# Shaping a nanobody against a DUF5133 domain-containing protein

The target, a DUF5133 domain-containing protein: MLMPDPGFVRSLLSRYAELQMRCSERPDLKLRWQLDDVTYTLCVATGTRDIREALAVADRVLERSAQGTAAGDRSGGPAADAATP

The starting binder, a 123-residue nanobody: EVQLVESGGGLVKPGGSLRLSCAASGFTVSGYTMAWFRQAPGKEREFVSAILRYDITVYARSVKGRFTISRDNAKNSLYLQMNSLRAEDTAVYYCAAIEGYYPISSKDSYDYWGQGTLVTVSS

Predicted starting complex, target first:
């Protein structure tokens, strides 16, 4: 898969953000393992080697999807307003 | 110039509700990760909730199910609906913004901050 599915990428980002927050609240080995797993999956899905690169690619994937679904409406808040699938 | 201005704080009894607002200027809220943090007297500023681009939301465990973060792109504003308030929710609440996704729960990640609005939950 050369370009990851936007819906899949969104679900991975949502899970990553949730797990990162939960890990920051308290040490928990199960949560850390789950965070490492979603981090690895993000890297695989985006074809990148680390989380910073993975997040950057994921953002571009979602931005492109939002632009493709916007049907020519690009005024104000270009990606967020047009992000509806 | 970038500015974040919080409002809506006040005194409320336990079990009550408040809605906080954060008006942004100098940038478009839809392009940023927007967050609420809070600081009780003598404590570190702690993460409450964030809304990322594409409406991905995250909540601290202590507020999940009671608080709802949202934004209104037309008004360039961020909101925090706080229900079922408890004494431990008493704090100064801060609006914060960063361009990007990471790390959303760390106060050190955020570039822009409001001055805060006080919420007091007391009998």
């Amino acid at each position: 898969m050369l370009m990851p599915d936007p819906g899949f990428v969104r679900s991975l980002l949502s899970r990553y953000a949730e797990l990162q927050m939960r890990c920051s609240e308290r040490p928990d080995l199960k949560l850390r393992w789950q965070l490492d797993d979603v981090t690895y999956t993000l890297c695989v899905a985006t074809g990148t080697r680390d989380i910073r690169e993975a997040l950057a690619v994921a953002d571009r994937v979602l931005e492109r999807s939002a632009q493709g679904t916007a049907a020519g409406d690009r005024s104000g808040g270009p990606a967020a307003d047009a992000a509806t699938p | 110039e970038v500015q974040l201005v919080e409002s809506g704080g006040g005194l409320v009894k336990p079990g009550g509700s408040l809605r906080l607002s954060c008006a942004a200027s100098g940038f478009t809220v839809s392009g940023y990760t927007m967050a609420w943090f809070r600081q009780a007297p003598g404590k570190e500023r702690e993460f409450v909730s964030a809304i990322l681009r594409y409406d991905i939301t995250v909540y601290a465990r202590s507020v999940k199910g009671r608080f709802t973060i949202s934004r209104d792109n037309a008004k360039n504003s961020l909101y925090l609906q706080m229900n079922s308030l408890r004494a431990e929710d008493t704090a100064v609440y801060y609006c914060a913004a960063i361009e990007g996704y990471y790390p959303i729960s760390s106060k050190d990640s955020y570039d822009y901050w409001g001055q805060g609005t006080l919420v007091t939950v007391s009998s």

The site was mostly helical. One target stretch, from Arg10 to Arg26, mixed nonpolar residues such as Leu13, Ala17 and Met21 with polar ones such as Gln20. Another, from Ile51 to Glu63, placed Leu55 and Leu62 beside the acidic Asp59 and Glu63. The nanobody met this surface with its CDR2 and CDR3 loops and some framework residues. Numbering is sequential along each chain and follows no antibody scheme.

Every structure and binding effect here was computed, not measured.

## Trial 1: E99L

The predicted verdict on E99L was inconsequential. Neither glutamate nor leucine at this CDR3 position kept a stable contact with the target, which probably explains why removing the charge mattered so little. The starting design remained the current lead.

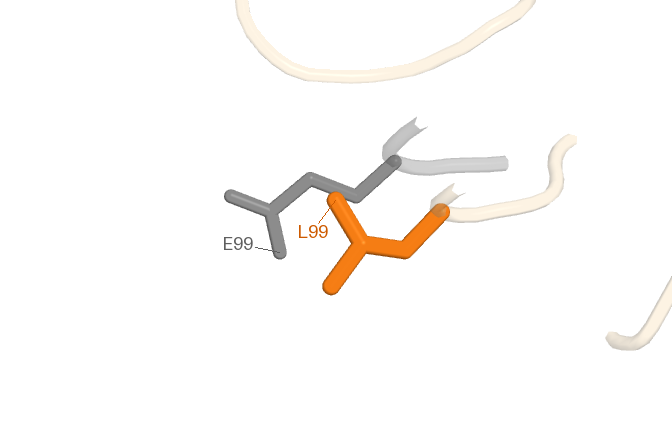
The E99L swap, with no target residue near enough to draw; close-ups show old side chains in gray, new ones in orange and target residues in blue. Dashes in these pictures mark polar contacts in a single prediction; a bond that most other predictions lack is treated as absent in the text.

## Trial 2: Y102F

Y102F was predicted to strengthen binding. Binder Tyr102, in CDR3, had rested against target Leu55, whereas phenylalanine, the same ring without its hydroxyl, lay against target Arg52. That change of partner did not by itself explain the gain. The variant became the current lead.

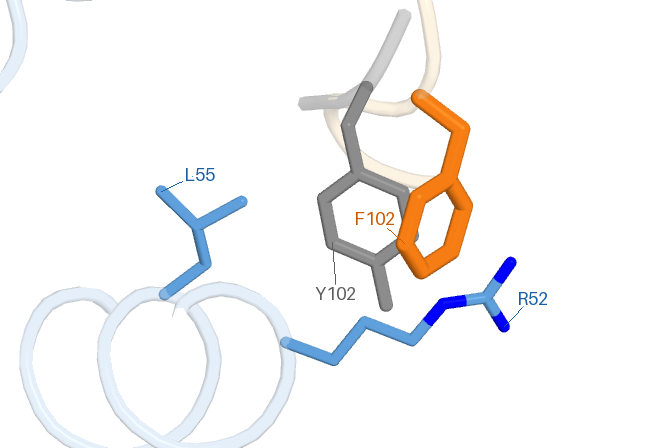
Y102F with target Arg52 and Leu55.

## Trial 3: I56L

The I56L variant's modelled affinity probably sank below that of the current lead. In CDR2, Ile56 had fitted against target Arg10, Leu13 and Ser14, but leucine no longer reached Ser14. Binder Tyr54 also lost its hydrogen bond to the backbone of target Glu63, and binder Ile104 lost its contacts with target Ala17 and Gln20. Because leucine and isoleucine differ only in branching, shape seemed to matter here. Ile56 stayed.

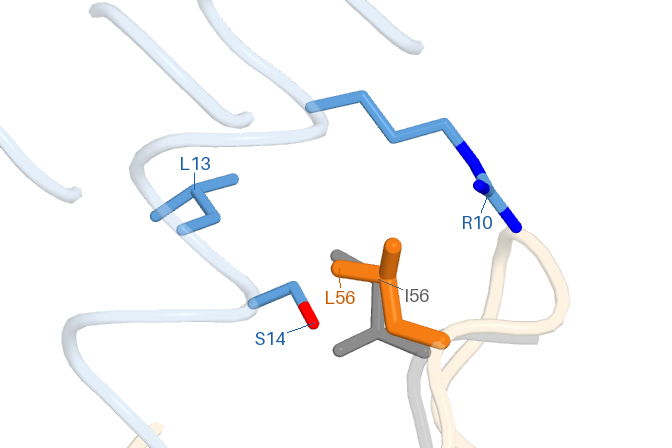
I56L with target Arg10, Leu13 and Ser14.

## Trial 4: I56Y

I56Y was computed to be highly detrimental. The variant could not be placed reliably on the target, so its contacts were unknown. A plausible inference is that tyrosine was too bulky for the space isoleucine had filled beside target Arg10, Leu13 and Ser14. The swap was dropped.

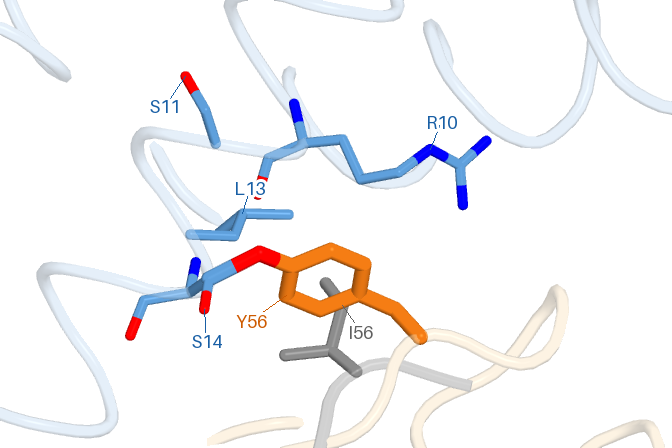
I56Y with target Arg10, Ser11, Leu13 and Ser14.

## Trial 5: Y54F and P103Y

Together, Y54F and P103Y were predicted to strengthen binding greatly. In CDR2, Phe54 gave up tyrosine's hydrogen bonds to the backbone of target Asp59 and Glu63. It kept a backbone hydrogen bond to target Arg10, and its packing spread from Leu62 and Glu63 to include Asp59 and Ala66.

In CDR3, Pro103 had only grazed target Gln20, while Tyr103 formed a backbone hydrogen bond to it, perhaps helped by the amide hydrogen that proline lacks. Binder Arg53 gained a salt bridge to target Glu63, although binder Ile104 slipped off target Ala17. Neither swap could be credited alone, and both entered the current lead.

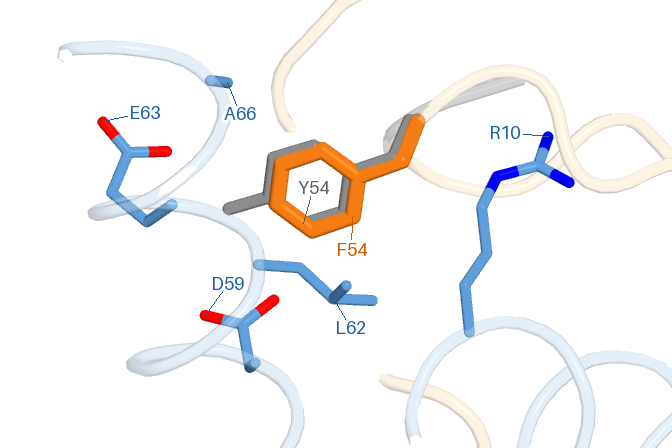
Y54F with target Arg10, Asp59, Leu62, Glu63 and Ala66.

## Trial 6: R53H

With R53H, predicted affinity probably fell far below the current lead's. Arg53, in CDR2, had formed salt bridges with target Asp59 and Glu63. Histidine, shorter and mostly neutral, only touched and hydrogen-bonded to Asp59. Binder Phe54 and Phe102 also lost contact with target Asp59 and Leu55, respectively. The acidic patch appeared to need a long, positively charged partner, and Arg53 was retained.

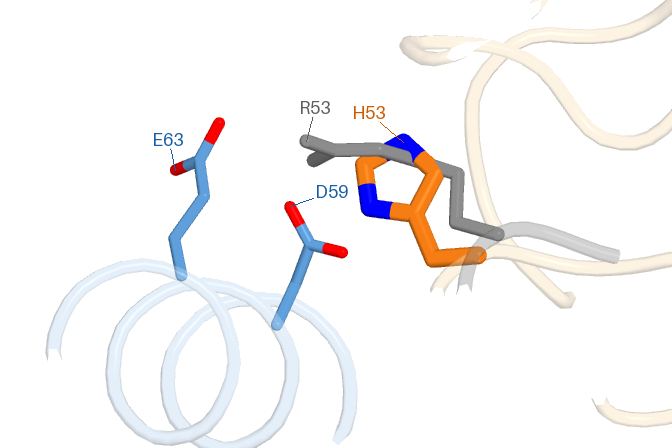
R53H with target Asp59 and Glu63.

## Trial 7: F102D

The computed effect of F102D was negligible. In the current lead, Phe102 lay against target Ile51, Arg52 and Leu55. Aspartate instead hydrogen-bonded to target Tyr16 and Gln20, while binder Ile104 lost its backbone hydrogen bond to Gln20. The new polar contacts may have roughly repaid those losses. The swap was not carried forward.

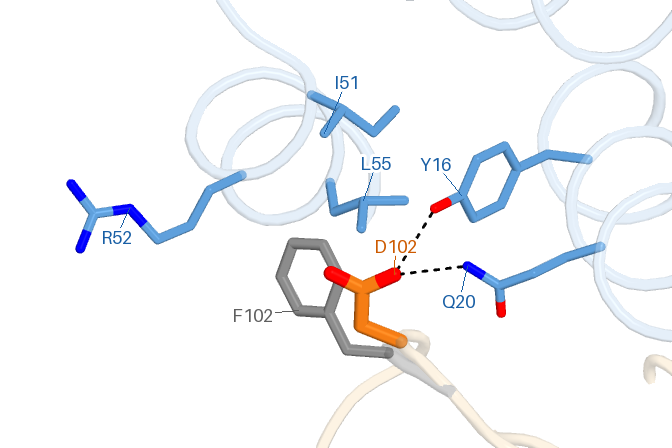
F102D with target Tyr16, Gln20, Ile51, Arg52 and Leu55.

## Trial 8: Y101E

Y101E was predicted to weaken binding severely. Tyr101, in CDR3, had covered target Leu13, Leu55 and Asp59 and hydrogen-bonded to the aspartate, linking both stretches of the site. Glutamate kept none of this and brought a negative charge near Asp59. Repulsion likely compounded the lost packing, and Tyr101 stayed.

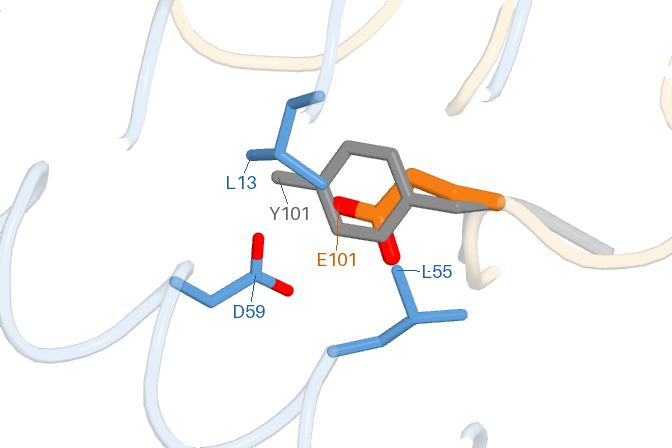
Y101E with target Leu13, Leu55 and Asp59.

## Trial 9: Y101L

The Y101L variant's expected affinity probably lay far beneath the current lead's. Leucine still touched target Leu13, but lost tyrosine's contacts with Leu55 and Asp59, including the hydrogen bond. Since this swap added no charge, it suggested that tyrosine's reach and polar tip were valuable in themselves. It was set aside.

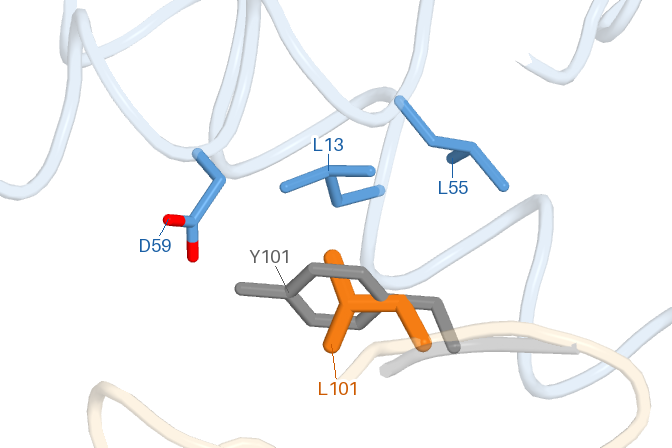
Y101L with target Leu13, Leu55 and Asp59.

## Trial 10: I56T and V58F

For I56T with V58F, both in CDR2, the predicted verdict was strongly detrimental. The smaller, more polar Thr56 lost target Leu13 and merely brushed Arg10 and Ser14. Binder Phe58 kept valine's contacts with target Ala17 and Met21 and added Ser14 and Glu18.

CDR3 gained contacts around target Ala17 and Gln20, but binder Tyr103 lost its backbone hydrogen bond to Gln20, and binder Phe54 left target Asp59. Loss of the isoleucine fit would agree with the earlier swaps at position 56, though V58F may also have contributed. Neither was kept.

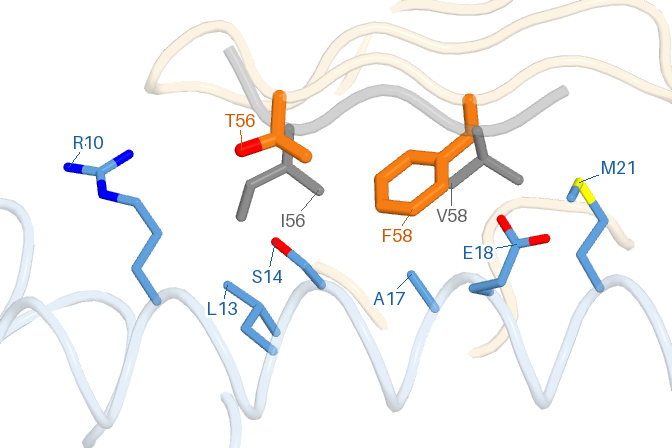
I56T and V58F with target Arg10, Leu13, Ser14, Ala17, Glu18 and Met21.

## Trial 11: G31D and F54R

G31D and F54R together were predicted to weaken binding sharply. Position 31, in CDR1, had no lasting target contact before or after. Binder Arg54 formed salt bridges with target Asp59 and Glu63, but lacked phenylalanine's packing against Asp59 and Ala66. Meanwhile, binder Arg53 lost its bridge to Glu63, and binder Phe102 lost target Ile51. The adjacent arginines may have competed for the same acids, although an effect of G31D could not be excluded. The pair was discarded.

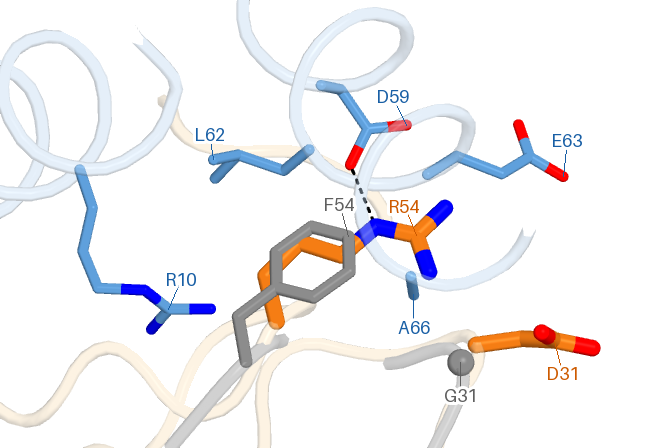
F54R and G31D with target Arg10, Asp59, Leu62, Glu63 and Ala66.

## Trial 12: R53Y

Modelled affinity for R53Y probably dropped far below the current lead's. No trustworthy arrangement of the complex emerged. Neutral tyrosine could not replace arginine's salt bridges to target Asp59 and Glu63, a likely cause that also fitted the histidine result. Arg53 stayed.

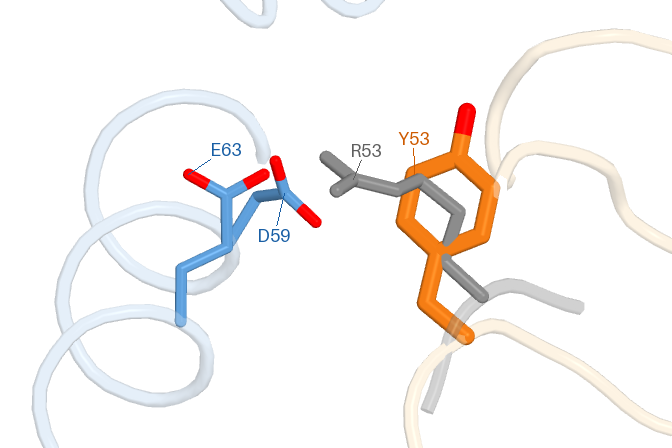
R53Y with target Asp59 and Glu63.

## Trial 13: F102L

F102L was computed to be beneficial. Leucine nestled against target Ile51, Arg52 and Leu55, just as phenylalanine had, so the contacts alone did not account for the gain. A smaller, nonplanar side chain may simply have fitted this patch more comfortably. The variant became the current lead.

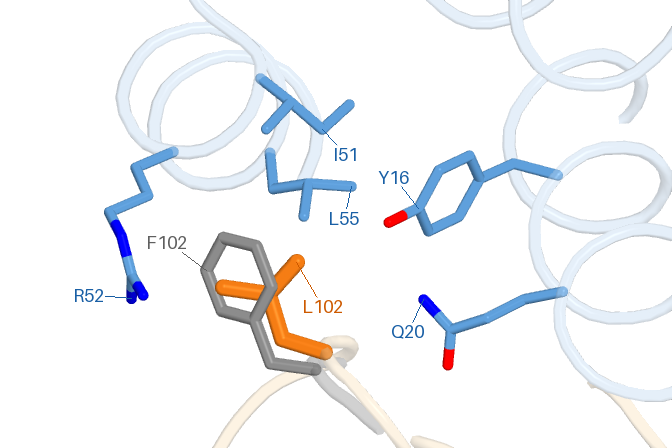
F102L with target Tyr16, Gln20, Ile51, Arg52 and Leu55.

## Trial 14: R53F

R53F was predicted to weaken binding greatly. As with tyrosine, the bound geometry was too uncertain to interpret. Phenylalanine offered target Asp59 and Glu63 neither a charge nor a hydrogen-bonding group, supporting the inference that arginine's salt bridges mattered. The current lead was unchanged.

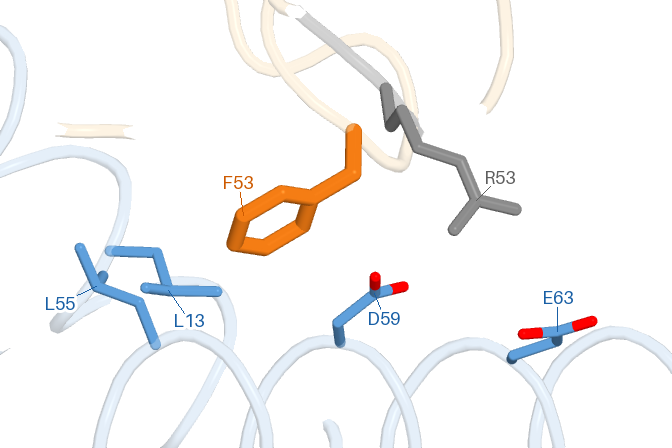
R53F with target Leu13, Leu55, Asp59 and Glu63.

## Trial 15: V29I and Y103R

With V29I and Y103R, predicted affinity probably stayed level with the current lead's. Position 29, in CDR1, made no persistent target contact with either side chain. Binder Arg103 preserved the backbone hydrogen bond to target Gln20, an interaction that need not depend on a particular side chain. Binder Phe54 lost contact with target Asp59 at no evident net cost. Neither swap was adopted.

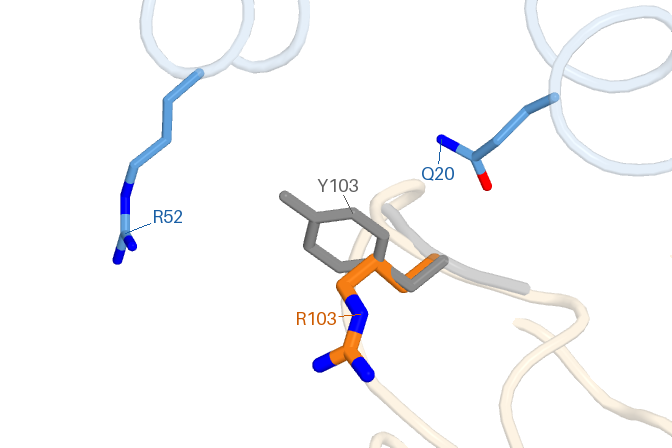
Y103R with target Gln20 and Arg52.

## Trial 16: F54L and I104L

The computed verdict on F54L with I104L was highly detrimental. Binder Leu54 kept target Leu62, but exchanged packing against Asp59 and Glu63 for Arg10 and Ala66. In CDR3, Leu104 retained isoleucine's contacts with target Ala17 and Gln20 and added packing against the latter.

Binder Leu52 now touched target Leu13, and binder Arg53 leaned against target Leu62 and Glu63 but lost its Glu63 salt bridge. That loss may have outweighed the added packing, though the swaps were not tested separately. Both were dropped.

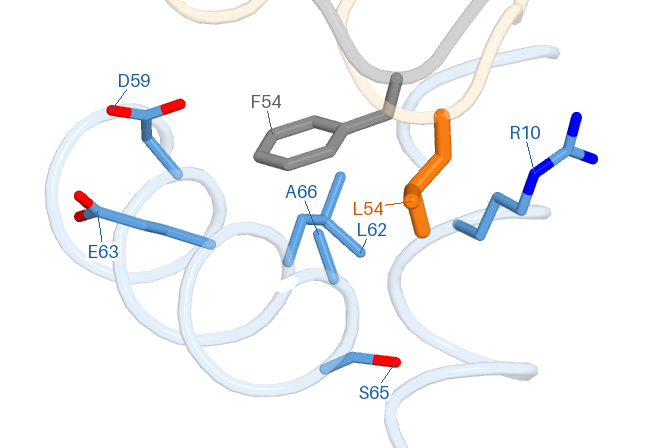
F54L with target Arg10, Asp59, Leu62, Glu63, Ser65 and Ala66.

## Trial 17: Y103H

Y103H was predicted to leave binding essentially unchanged. Histidine kept the backbone hydrogen bond to target Gln20, as arginine had, again suggesting that the main chain mattered most here. Binder Tyr101 gained a backbone hydrogen bond to Gln20, and binder Arg61, in the framework, settled against target Glu25 and away from the positive Arg26. These shifts brought no clear benefit, and Tyr103 stayed.

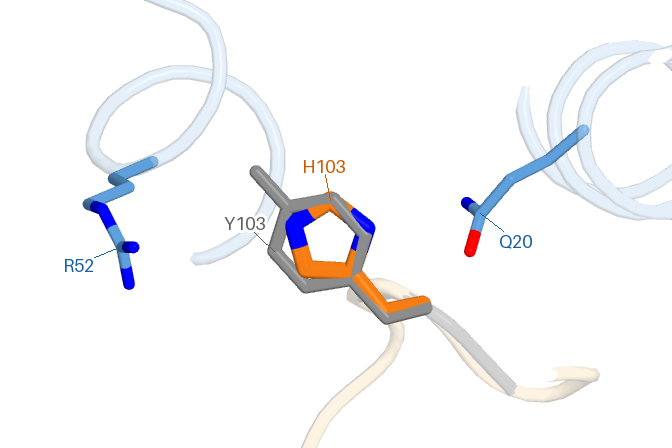
Y103H with target Gln20 and Arg52.

## The best design

The best design came from trial 13. It differed from the start by Y54F, Y102L and P103Y and was predicted to bind far better, with a confidently modelled interface.

Its sequence: EVQLVESGGGLVKPGGSLRLSCAASGFTVSGYTMAWFRQAPGKEREFVSAILRFDITVYARSVKGRFTISRDNAKNSLYLQMNSLRAEDTAVYYCAAIEGYLYISSKDSYDYWGQGTLVTVSS

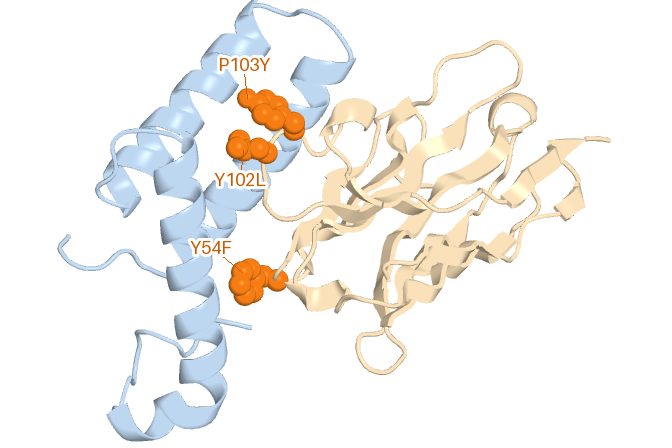
The whole final complex, with the target in pale blue, the binder in pale orange and side chains that differ from the start as orange spheres.

## What this target wants from a binder

The predictions favored an interface carried by binder Arg53, Ile56 and Tyr101. Position 53 called for a long, positive side chain to pair with target Asp59 and Glu63. Position 56 preferred isoleucine's shape against target Arg10, Leu13 and Ser14. At position 101, tyrosine spanned target Leu13 and Leu55 while hydrogen-bonding to Asp59.

Around that core, the predictions favored phenylalanine at binder position 54, although every swap there came paired with another. Leucine did best at 102, against target Ile51, Arg52 and Leu55, but the position was tolerant enough for aspartate to match phenylalanine. At 103, tyrosine, histidine and arginine all supported the backbone hydrogen bond to target Gln20.

The predictions argued against aromatic rings at binder position 53, a different shape or size at 56, and an acid or a shorter nonpolar side chain at 101. They also disfavored variants that gained new contacts while losing the salt bridge from binder Arg53 to target Glu63.